The target is a membrane protein from Streptomyces finlayi.

Target sequence: MPVVLTVFITALQAALWGYARNLAQSAAREGVTAGRMYGAGPGAGAAQARSVLKRRAGTNLTGHAVSTAGSSPNLIRITVTGRAQSLVPGIPDWPVTAQASGEVERWTVPQ

Starting antibody Fv, each chain numbered sequentially: VH: EVQLVESGGGLVQPGGSLRLSCSASGFTFDDYDMHWVRQVPGKGLVWISFTSADGSETAYADSVRGRFIISRDNAKNTLYLEMNNLRGEDTAVYYCARIDPEGGDWGQGTLVTVSS VL: DIQLTQSPDSLAVSLGERATINCKSSQSLSDIYSGKSMLNWYQQRPGQPPRLLIHWGSTRASGVPDRFSGSGFGTDFTLTITSLQAEDVAIYYCQQLDDNRATFGQGTKLEIK

In silico complex, binder last:
């Protein structure tokens, strides 16, 4: 019984961590998609990433922050940080970092 | 190059108010989150407040919540800190900072002294 | 809130020698998958604003000499300064960011012995 419960809690914890990581990565990618559009920029990307987090994070990804550092006129880089929920009493929530980048869309063919 | 220049510091009486400004140049201001950090002379750095790149989100340290108001005017590339009901413990150098998970750039600071 | 505690509060080190500054956080700052740690190191010389030295736990910022290095994982982080020079006299801070809130260590004053 203790072994079965431990295996179950460990599996569930891994699933929650993976879900939180996927949320952070999705937010970062959607941020890049928004920010790389012609005329948009890193700030628009960050706003989109924050919007995704507000809608989807809930208790699964907490303490989240969005960074545009490393962005340039030609490159959008969005970093999302946060913490995944821990199911184990006494163990703090796990840090999660996700990053995405993309080149700014240009007026060129086939671009 | 990134430049952040704070202004508006000075001497004020307890219970008084003061508004700090930070003029930004050398980067696209509205692409970045902004922070205020203070430092009592001879002491360490203490985070005060945050505003998101578009100004839609804010956060405050517990010591200033309800008394300080952060805002930004992206058309003027300027960050603000409105400080109300000032106390002696608010005496510090106030820095405007561009902070994110990779660290950031800081202004030179402006001194606020709260003294009766 | 995540607390950062530095040690020592001050140290004096001879020119050319090694200085070691520790920063301990109340919670892990490290993503096991990426290997990245959300911890930065700053240098503040007298009368100047802070200057970024190390970001992501171990990556030197642009223009920072090789004698500065950061290491650590989880809750324990170290800034190491080798071949100490006179211009390294400063206060050093560690910093983390969580929920858009930055937290700094109390600072470590480095002096020449």
């Amino acid at each position: 019984m203790p072994v079965v419960l431990t295996v179950f809690i460990t599996a569930l914890q891994a699933a929650l961590w993976g879900y939180a990581r996927n949320l952070a990565q999705s937010a970062a990618r959607e941020g890049v998609t928004a920010g790389r559009m012609y005329g948009a920029g890193p700030g628009a990307g960050a706003a989109q990433a924050r919007s995704v987090l507000k809608r989807r994070a809930g208790t699964n990804l907490t303490g989240h922050a969005v960074s545009t550092a490393g962005s340039s006129p030609n490159l959008i880089r969005i970093t999302v940080t946060g913490r995944a929920q821990s199911l184990v009493p006494g163990i703090p929530d796990w840090p999660v970092t996700a990053q995405a980048s993309g080149e700014v869309e240009r007026w060129t063919v086939p671009q | 190059e990134v430049q952040l220049v704070e202004s508006g510091g000075g001497l004020v009486q307890p219970g008084g108010s003061l508004r700090l400004s930070c003029s930004a140049s050398g980067f696209t201001f509205d692409d970045y989150d902004m922070h205020w950090v203070r430092q009592v002379p001879g002491k360490g750095l203490v985070w005060i407040s945050f505003t998101s790149a578009d100004g839609s989100e804010t956060a405050y340290a517990d010591s200033v919540r309800g008394r300080f108001i952060i805002s930004r005017d992206n058309a003027k590339n300027t960050l603000y800190l409105e400080m109300n009901n000032l106390r002696g413990e608010d005496t510090a150098v106030y820095y405007c900072a561009r902070i994110d998970p990779e660290g950031g750039d800081w202004g030179q600071g402006t001194l606020v002294t709260v003294s009766s | 809130d995540i607390q950062l505690t530095q040690s020592p509060d001050s140290l004096a080190v001879s020119l050319g020698e090694r200085a070691t500054i520790n920063c301990k956080s109340s919670q892990s700052l490290s993503d096991i998958y990426s290997g990245k740690s959300m911890l930065n190191w700053y240098q503040q010389r007298p009368g100047q604003p802070p200057r970024l030295l190390i970001h992501w736990g171990s990556t030197r910022a642009s223009g920072v000499p090789d004698r500065f290095s950061g290491s650590g994982f989880g809750t324990d982080f170290t800034l190491t300064i080798t071949s100490l020079q006179a211009e390294d006299v400063a206060i050093y801070y560690c910093q983390q960011l969580d929920d858009n809130r930055a937290t700094f260590g109390q600072g470590t004053k480095l002096e020449i012995k």

All structures and outcomes here came from computational prediction, and none was measured at the bench.

## Step 1: Heavy-chain P101L

Heavy-chain P101L, in CDR-H3, gave a better predicted binder and became the running best. The proline had rested against target strand residues S67 and T81. Leucine kept both and reached target T79, while light-chain M38 also met T81. The longer nonpolar side chain probably covered the threonine methyl groups more fully.

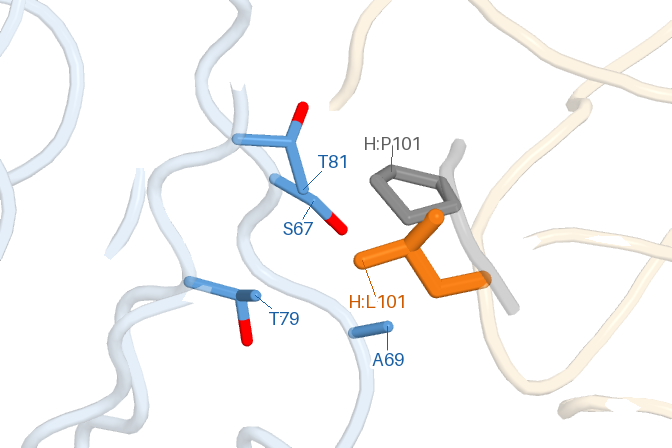
Heavy-chain P101L near target S67, T79 and T81, with the old side chain gray, the new one orange and target residues blue. The close-ups each come from a single predicted structure, whose polar contacts are dashed; only those that persist from model to model count as bonds in the text.

## Step 2: Heavy-chain S52N and D100N, light-chain L29I

Together, heavy-chain S52N (CDR-H2) and D100N (CDR-H3) and light-chain L29I (CDR-L1) were expected to hurt badly. The original residues had only grazed the target, at R50, S67/A69 and R83/P95 respectively. The new complex could not be placed reliably, and no single change could be blamed.

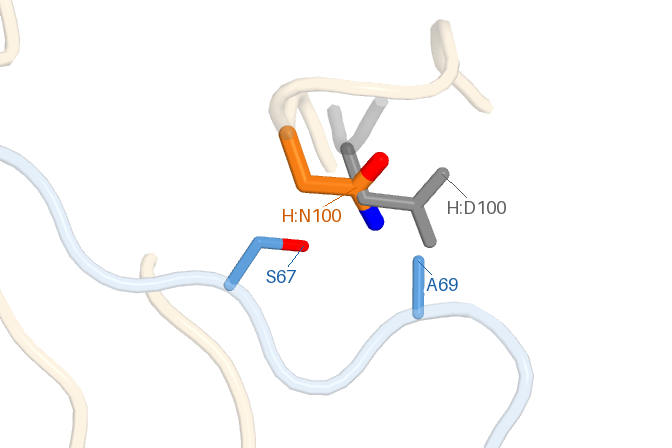
Heavy-chain D100N beside target S67 and A69.

## Step 3: Light-chain N100D

Light-chain N100D, in CDR-L3, was predicted to bind far more weakly. The asparagine had brushed target H64 and A65, and with aspartate the binding mode became uncertain. Losing the amide's hydrogen-bond donor or adding a charge may have been costly, though such faint contacts did not explain the effect.

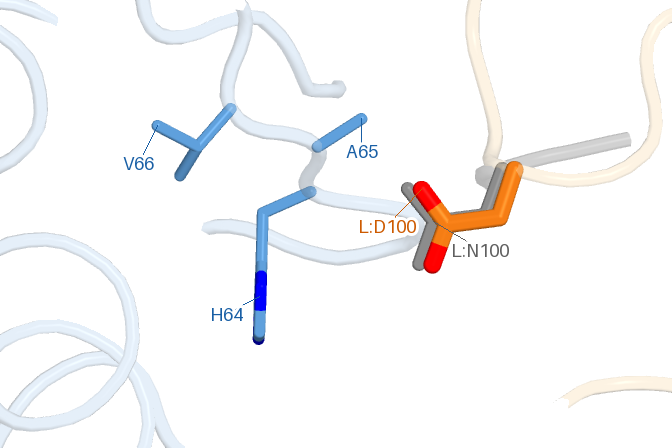
Light-chain N100D beside target H64, A65 and V66.

## Step 4: Heavy-chain D33E, light-chain S28Q and D98L

Combining heavy-chain D33E (CDR-H1) with light-chain S28Q (CDR-L1) and D98L (CDR-L3) made a much poorer predicted binder. Heavy-chain D33 had formed a salt bridge with target R50. Target R83 had been held by the light chain's S28 backbone and D98 carboxylate. No dependable arrangement emerged to show which change mattered.

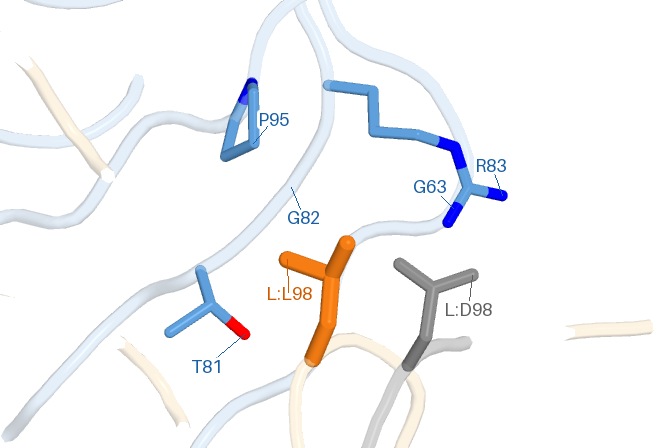
Light-chain D98L near target G63, T81, R83 and P95.

## Step 5: Heavy-chain G103L

Heavy-chain G103L, in CDR-H3, was expected to enhance affinity greatly and joined P101L in the running best. Glycine had made no lasting contact, whereas leucine settled against target loop residue A69. Burying that methyl group apparently outweighed the packing lost between heavy-chain D31 and target G43, heavy-chain E102 and target A69, and light-chain W56 and target T79.

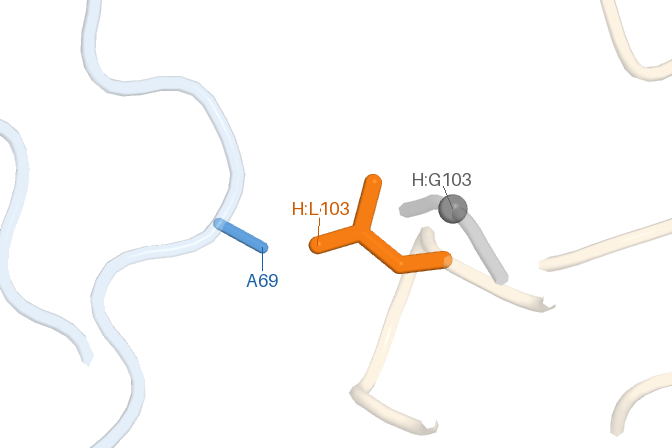
Heavy-chain G103L beside target A69.

## Step 6: Heavy-chain D31H

With heavy-chain D31H, in CDR-H1, predicted binding was much weaker. Histidine retained the contact with target P42 and the main-chain hydrogen bond to T68, but lost aspartate's bond to the G43 backbone. Packing elsewhere mostly increased, so the contacts gave no clear reason for so large a drop.

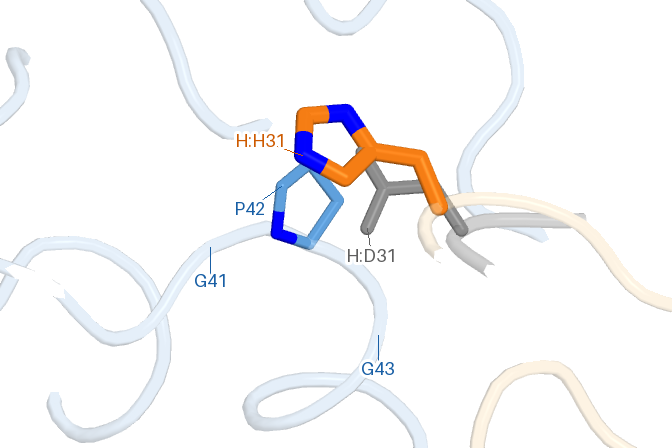
Heavy-chain D31H near target G41, P42 and G43.

## Step 7: Heavy-chain E57D

Heavy-chain E57D, in CDR-H2, left predicted affinity essentially unchanged and was not kept. The shorter acid preserved the salt bridge to target helix residue K54 but no longer lay against K54 and R50, while heavy-chain S52 moved against that arginine. Charge seemed to matter more than reach.

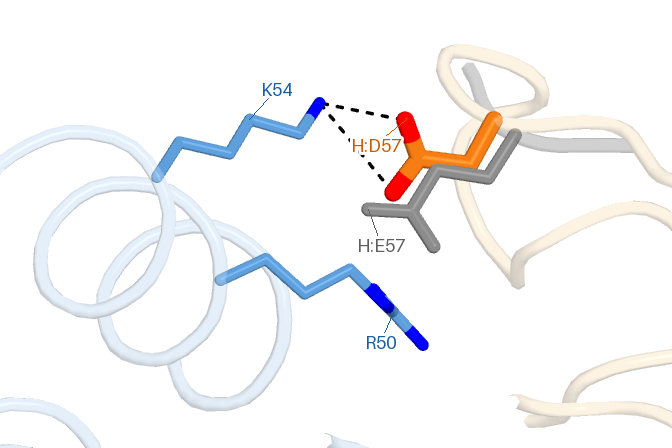
Heavy-chain E57D with target R50 and K54.

## Step 8: Heavy-chain S52E

Heavy-chain S52E, in CDR-H2, was expected to reduce affinity sharply. Serine had only skimmed target R50. Glutamate gained a salt bridge to target K54, but among other shifts, heavy-chain E57 lost its packing against target R50 and heavy-chain D100 came away from target A69. A larger side chain may have fitted poorly here, despite the new ion pair.

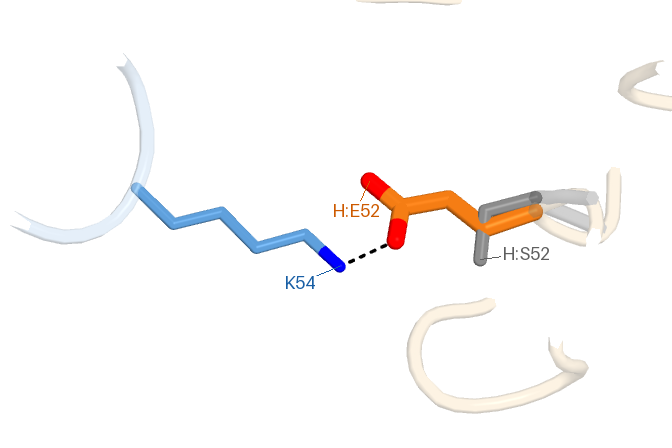
Heavy-chain S52E near target K54, with the old binder superimposed on the new pose.

## Step 9: Heavy-chain D100E, light-chain D98Y and D99E

Heavy-chain D100E with light-chain D98Y and D99E, all in the CDR3 loops, was predicted to bind much more weakly. Heavy-chain E100 still hydrogen-bonded to target S67, trading packing for a bond to the A69 backbone. Light-chain Y98 leaned on target R83 in place of the salt bridge, and light-chain E99 added a backbone bond to target G63. These mixed exchanges singled out no cause.

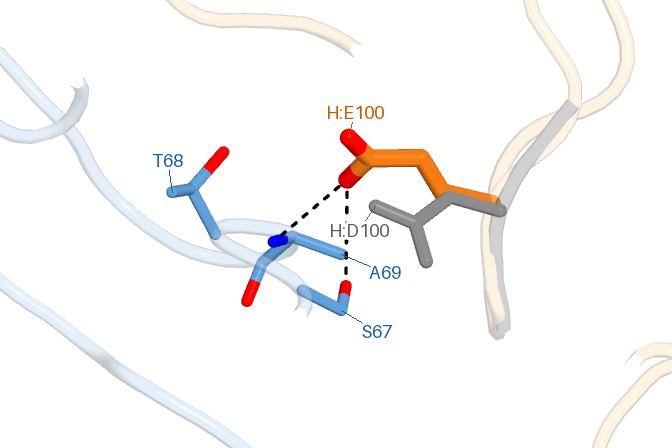
Heavy-chain D100E beside target S67, T68 and A69.

## Step 10: Heavy-chain D54L

A poorer predicted binder came from heavy-chain D54L, in CDR-H2. Aspartate had sat loosely by target A47 and R50, while leucine pressed against G43. Heavy-chain D31 lost its bond to that glycine, and light-chain D98 its salt bridge to target R83. An acid may simply have suited the positively charged helix better.

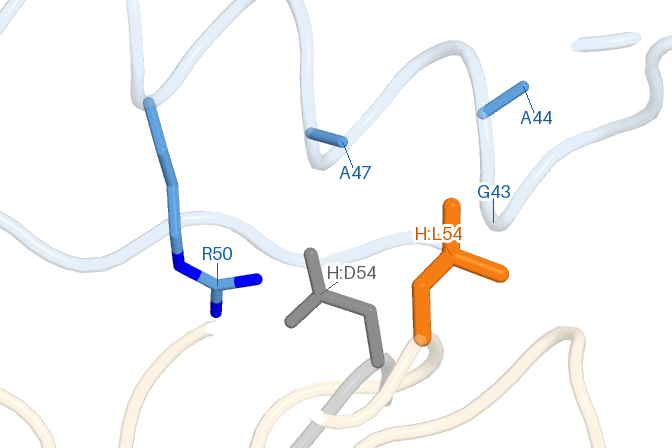
Heavy-chain D54L near target G43, A47 and R50.

## Step 11: Light-chain D31G

Light-chain D31G, in CDR-L1, was expected to hurt. Aspartate had paired with target R21 and hydrogen-bonded to the T97 backbone, whereas glycine merely brushed P95. Removing the carboxylate probably cost a polar anchor and may have loosened the loop.

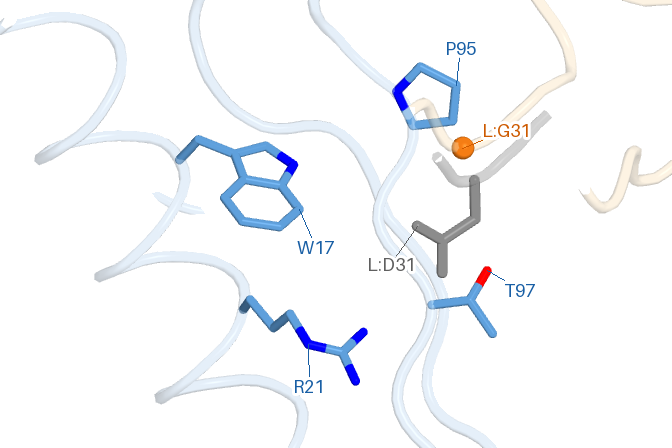
Light-chain D31G near target W17, R21, P95 and T97.

## Step 12: Heavy-chain D31N and Y32I, light-chain S28T

Heavy-chain D31N and Y32I with light-chain S28T, all in the CDR1 loops, yielded a far poorer predicted binder. Heavy-chain N31 kept the contacts with target P42, G43 and T68, and light-chain T28 those with target R83 and P95. Heavy-chain I32 lost only a glancing touch on target S71, so the contacts left the result unexplained.

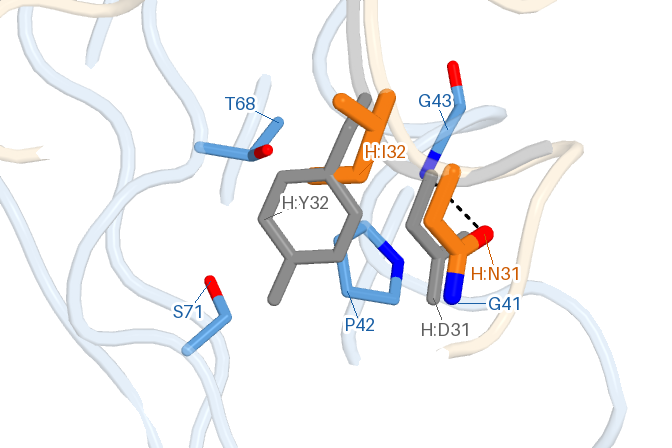
Heavy-chain D31N and Y32I near target P42, G43, T68 and S71.

## Step 13: Heavy-chain D31W, light-chain M38S and D98Q

Heavy-chain D31W (CDR-H1) with light-chain M38S (CDR-L1) and D98Q (CDR-L3) was predicted to bind more tightly, and all three entered the running best. Tryptophan gave up the bond to target G43 but kept P42 and T68 and spread across S71, S72 and P73. Light-chain S38 lost methionine's contact with target T81, and light-chain Q98 exchanged the target R83 salt bridge for packing against G63. A broad indole against prolines was a plausible source of the gain, but it was never tested alone.

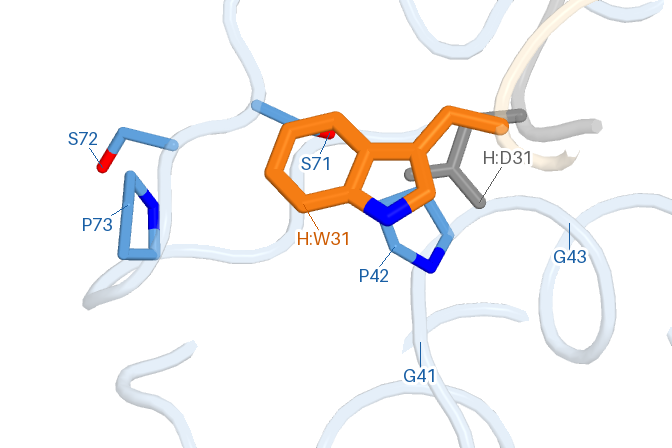
Heavy-chain D31W with target P42, G43, S71, S72 and P73.

## Step 14: Light-chain S28T

Light-chain S28T, in CDR-L1, made no real difference to predicted binding and was not retained. Threonine still touched target P95 and bonded to R83 through its main chain, which needs no particular side chain. Light-chain Y33 also met target W17. This tolerance suggested that the heavy-chain changes had caused the drop in step 12, although the background differed.

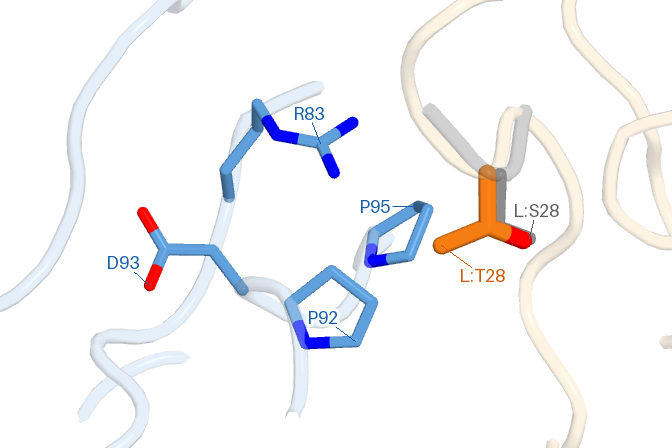
Light-chain S28T near target R83 and P95.

## Step 15: Heavy-chain F50A, light-chain D31N and Q98I

Heavy-chain F50A (CDR-H2) with light-chain D31N (CDR-L1) and Q98I (CDR-L3) was expected to reduce affinity severely. Heavy-chain F50 had grazed target R50, and light-chain Q98 had touched target G63. Light-chain D31 had lain along target P95 and V96 and bonded to the T97 backbone. The new placement was too uncertain to apportion the loss.

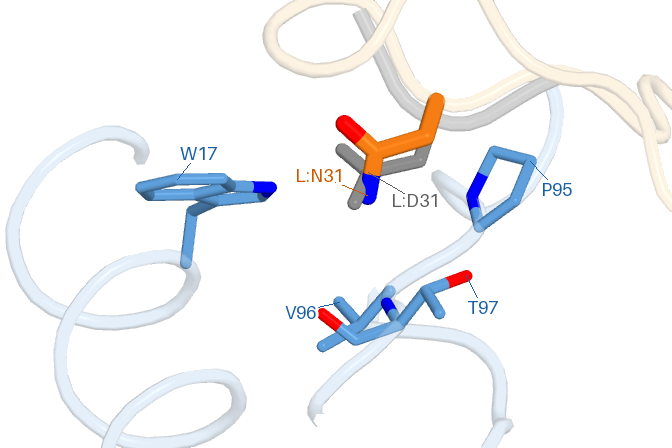
Light-chain D31N near target W17, P95, V96 and T97.

## What the target wants

The best design came from step 13, carrying heavy-chain D31W, P101L and G103L and light-chain M38S and D98Q. It was a far better predicted binder than the start, with a confidently modelled interface.

Final sequence: VH: EVQLVESGGGLVQPGGSLRLSCSASGFTFDWYDMHWVRQVPGKGLVWISFTSADGSETAYADSVRGRFIISRDNAKNTLYLEMNNLRGEDTAVYYCARIDLELGDWGQGTLVTVSS VL: DIQLTQSPDSLAVSLGERATINCKSSQSLSDIYSGKSSLNWYQQRPGQPPRLLIHWGSTRASGVPDRFSGSGFGTDFTLTITSLQAEDVAIYYCQQLQDNRATFGQGTKLEIK

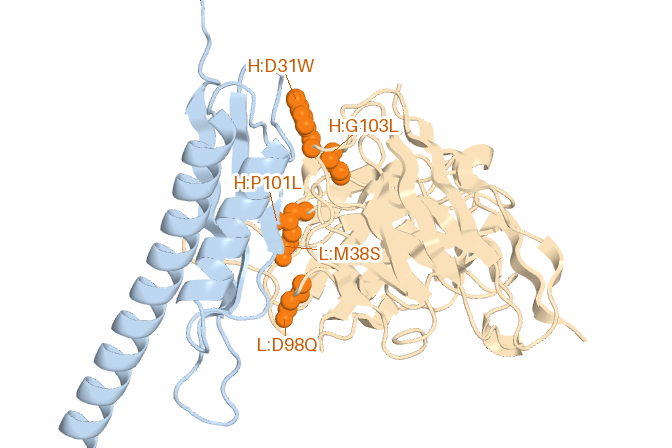
The final complex, with the target pale blue, the binder pale orange and side chains that differ from the start as orange spheres.

The predictions most clearly favored leucines at heavy-chain 101 and 103, covering target S67, T81 and A69. Tryptophan at heavy-chain 31, against target P42 and P73, was favored only as part of a group.

Polar contacts surrounded this core. Heavy-chain D33, E57 and E102 paired with target R50, K54 and R77, with either acid acceptable at 57, and heavy-chain D100 bonded to target S67. On the light chain, the models favored aspartate at 31 by the target T97 backbone, asparagine at 100, and serine or threonine at 28. Light-chain I32 and W56 supplied nonpolar contact with target W94 and the strand threonines.

The predictions argued against glutamate at heavy-chain 52, leucine at heavy-chain 54, histidine at heavy-chain 31, glycine at light-chain 31 and aspartate at light-chain 100. Overall, they favored nonpolar cover from CDR-H3 over additional acids, even one that formed a new salt bridge.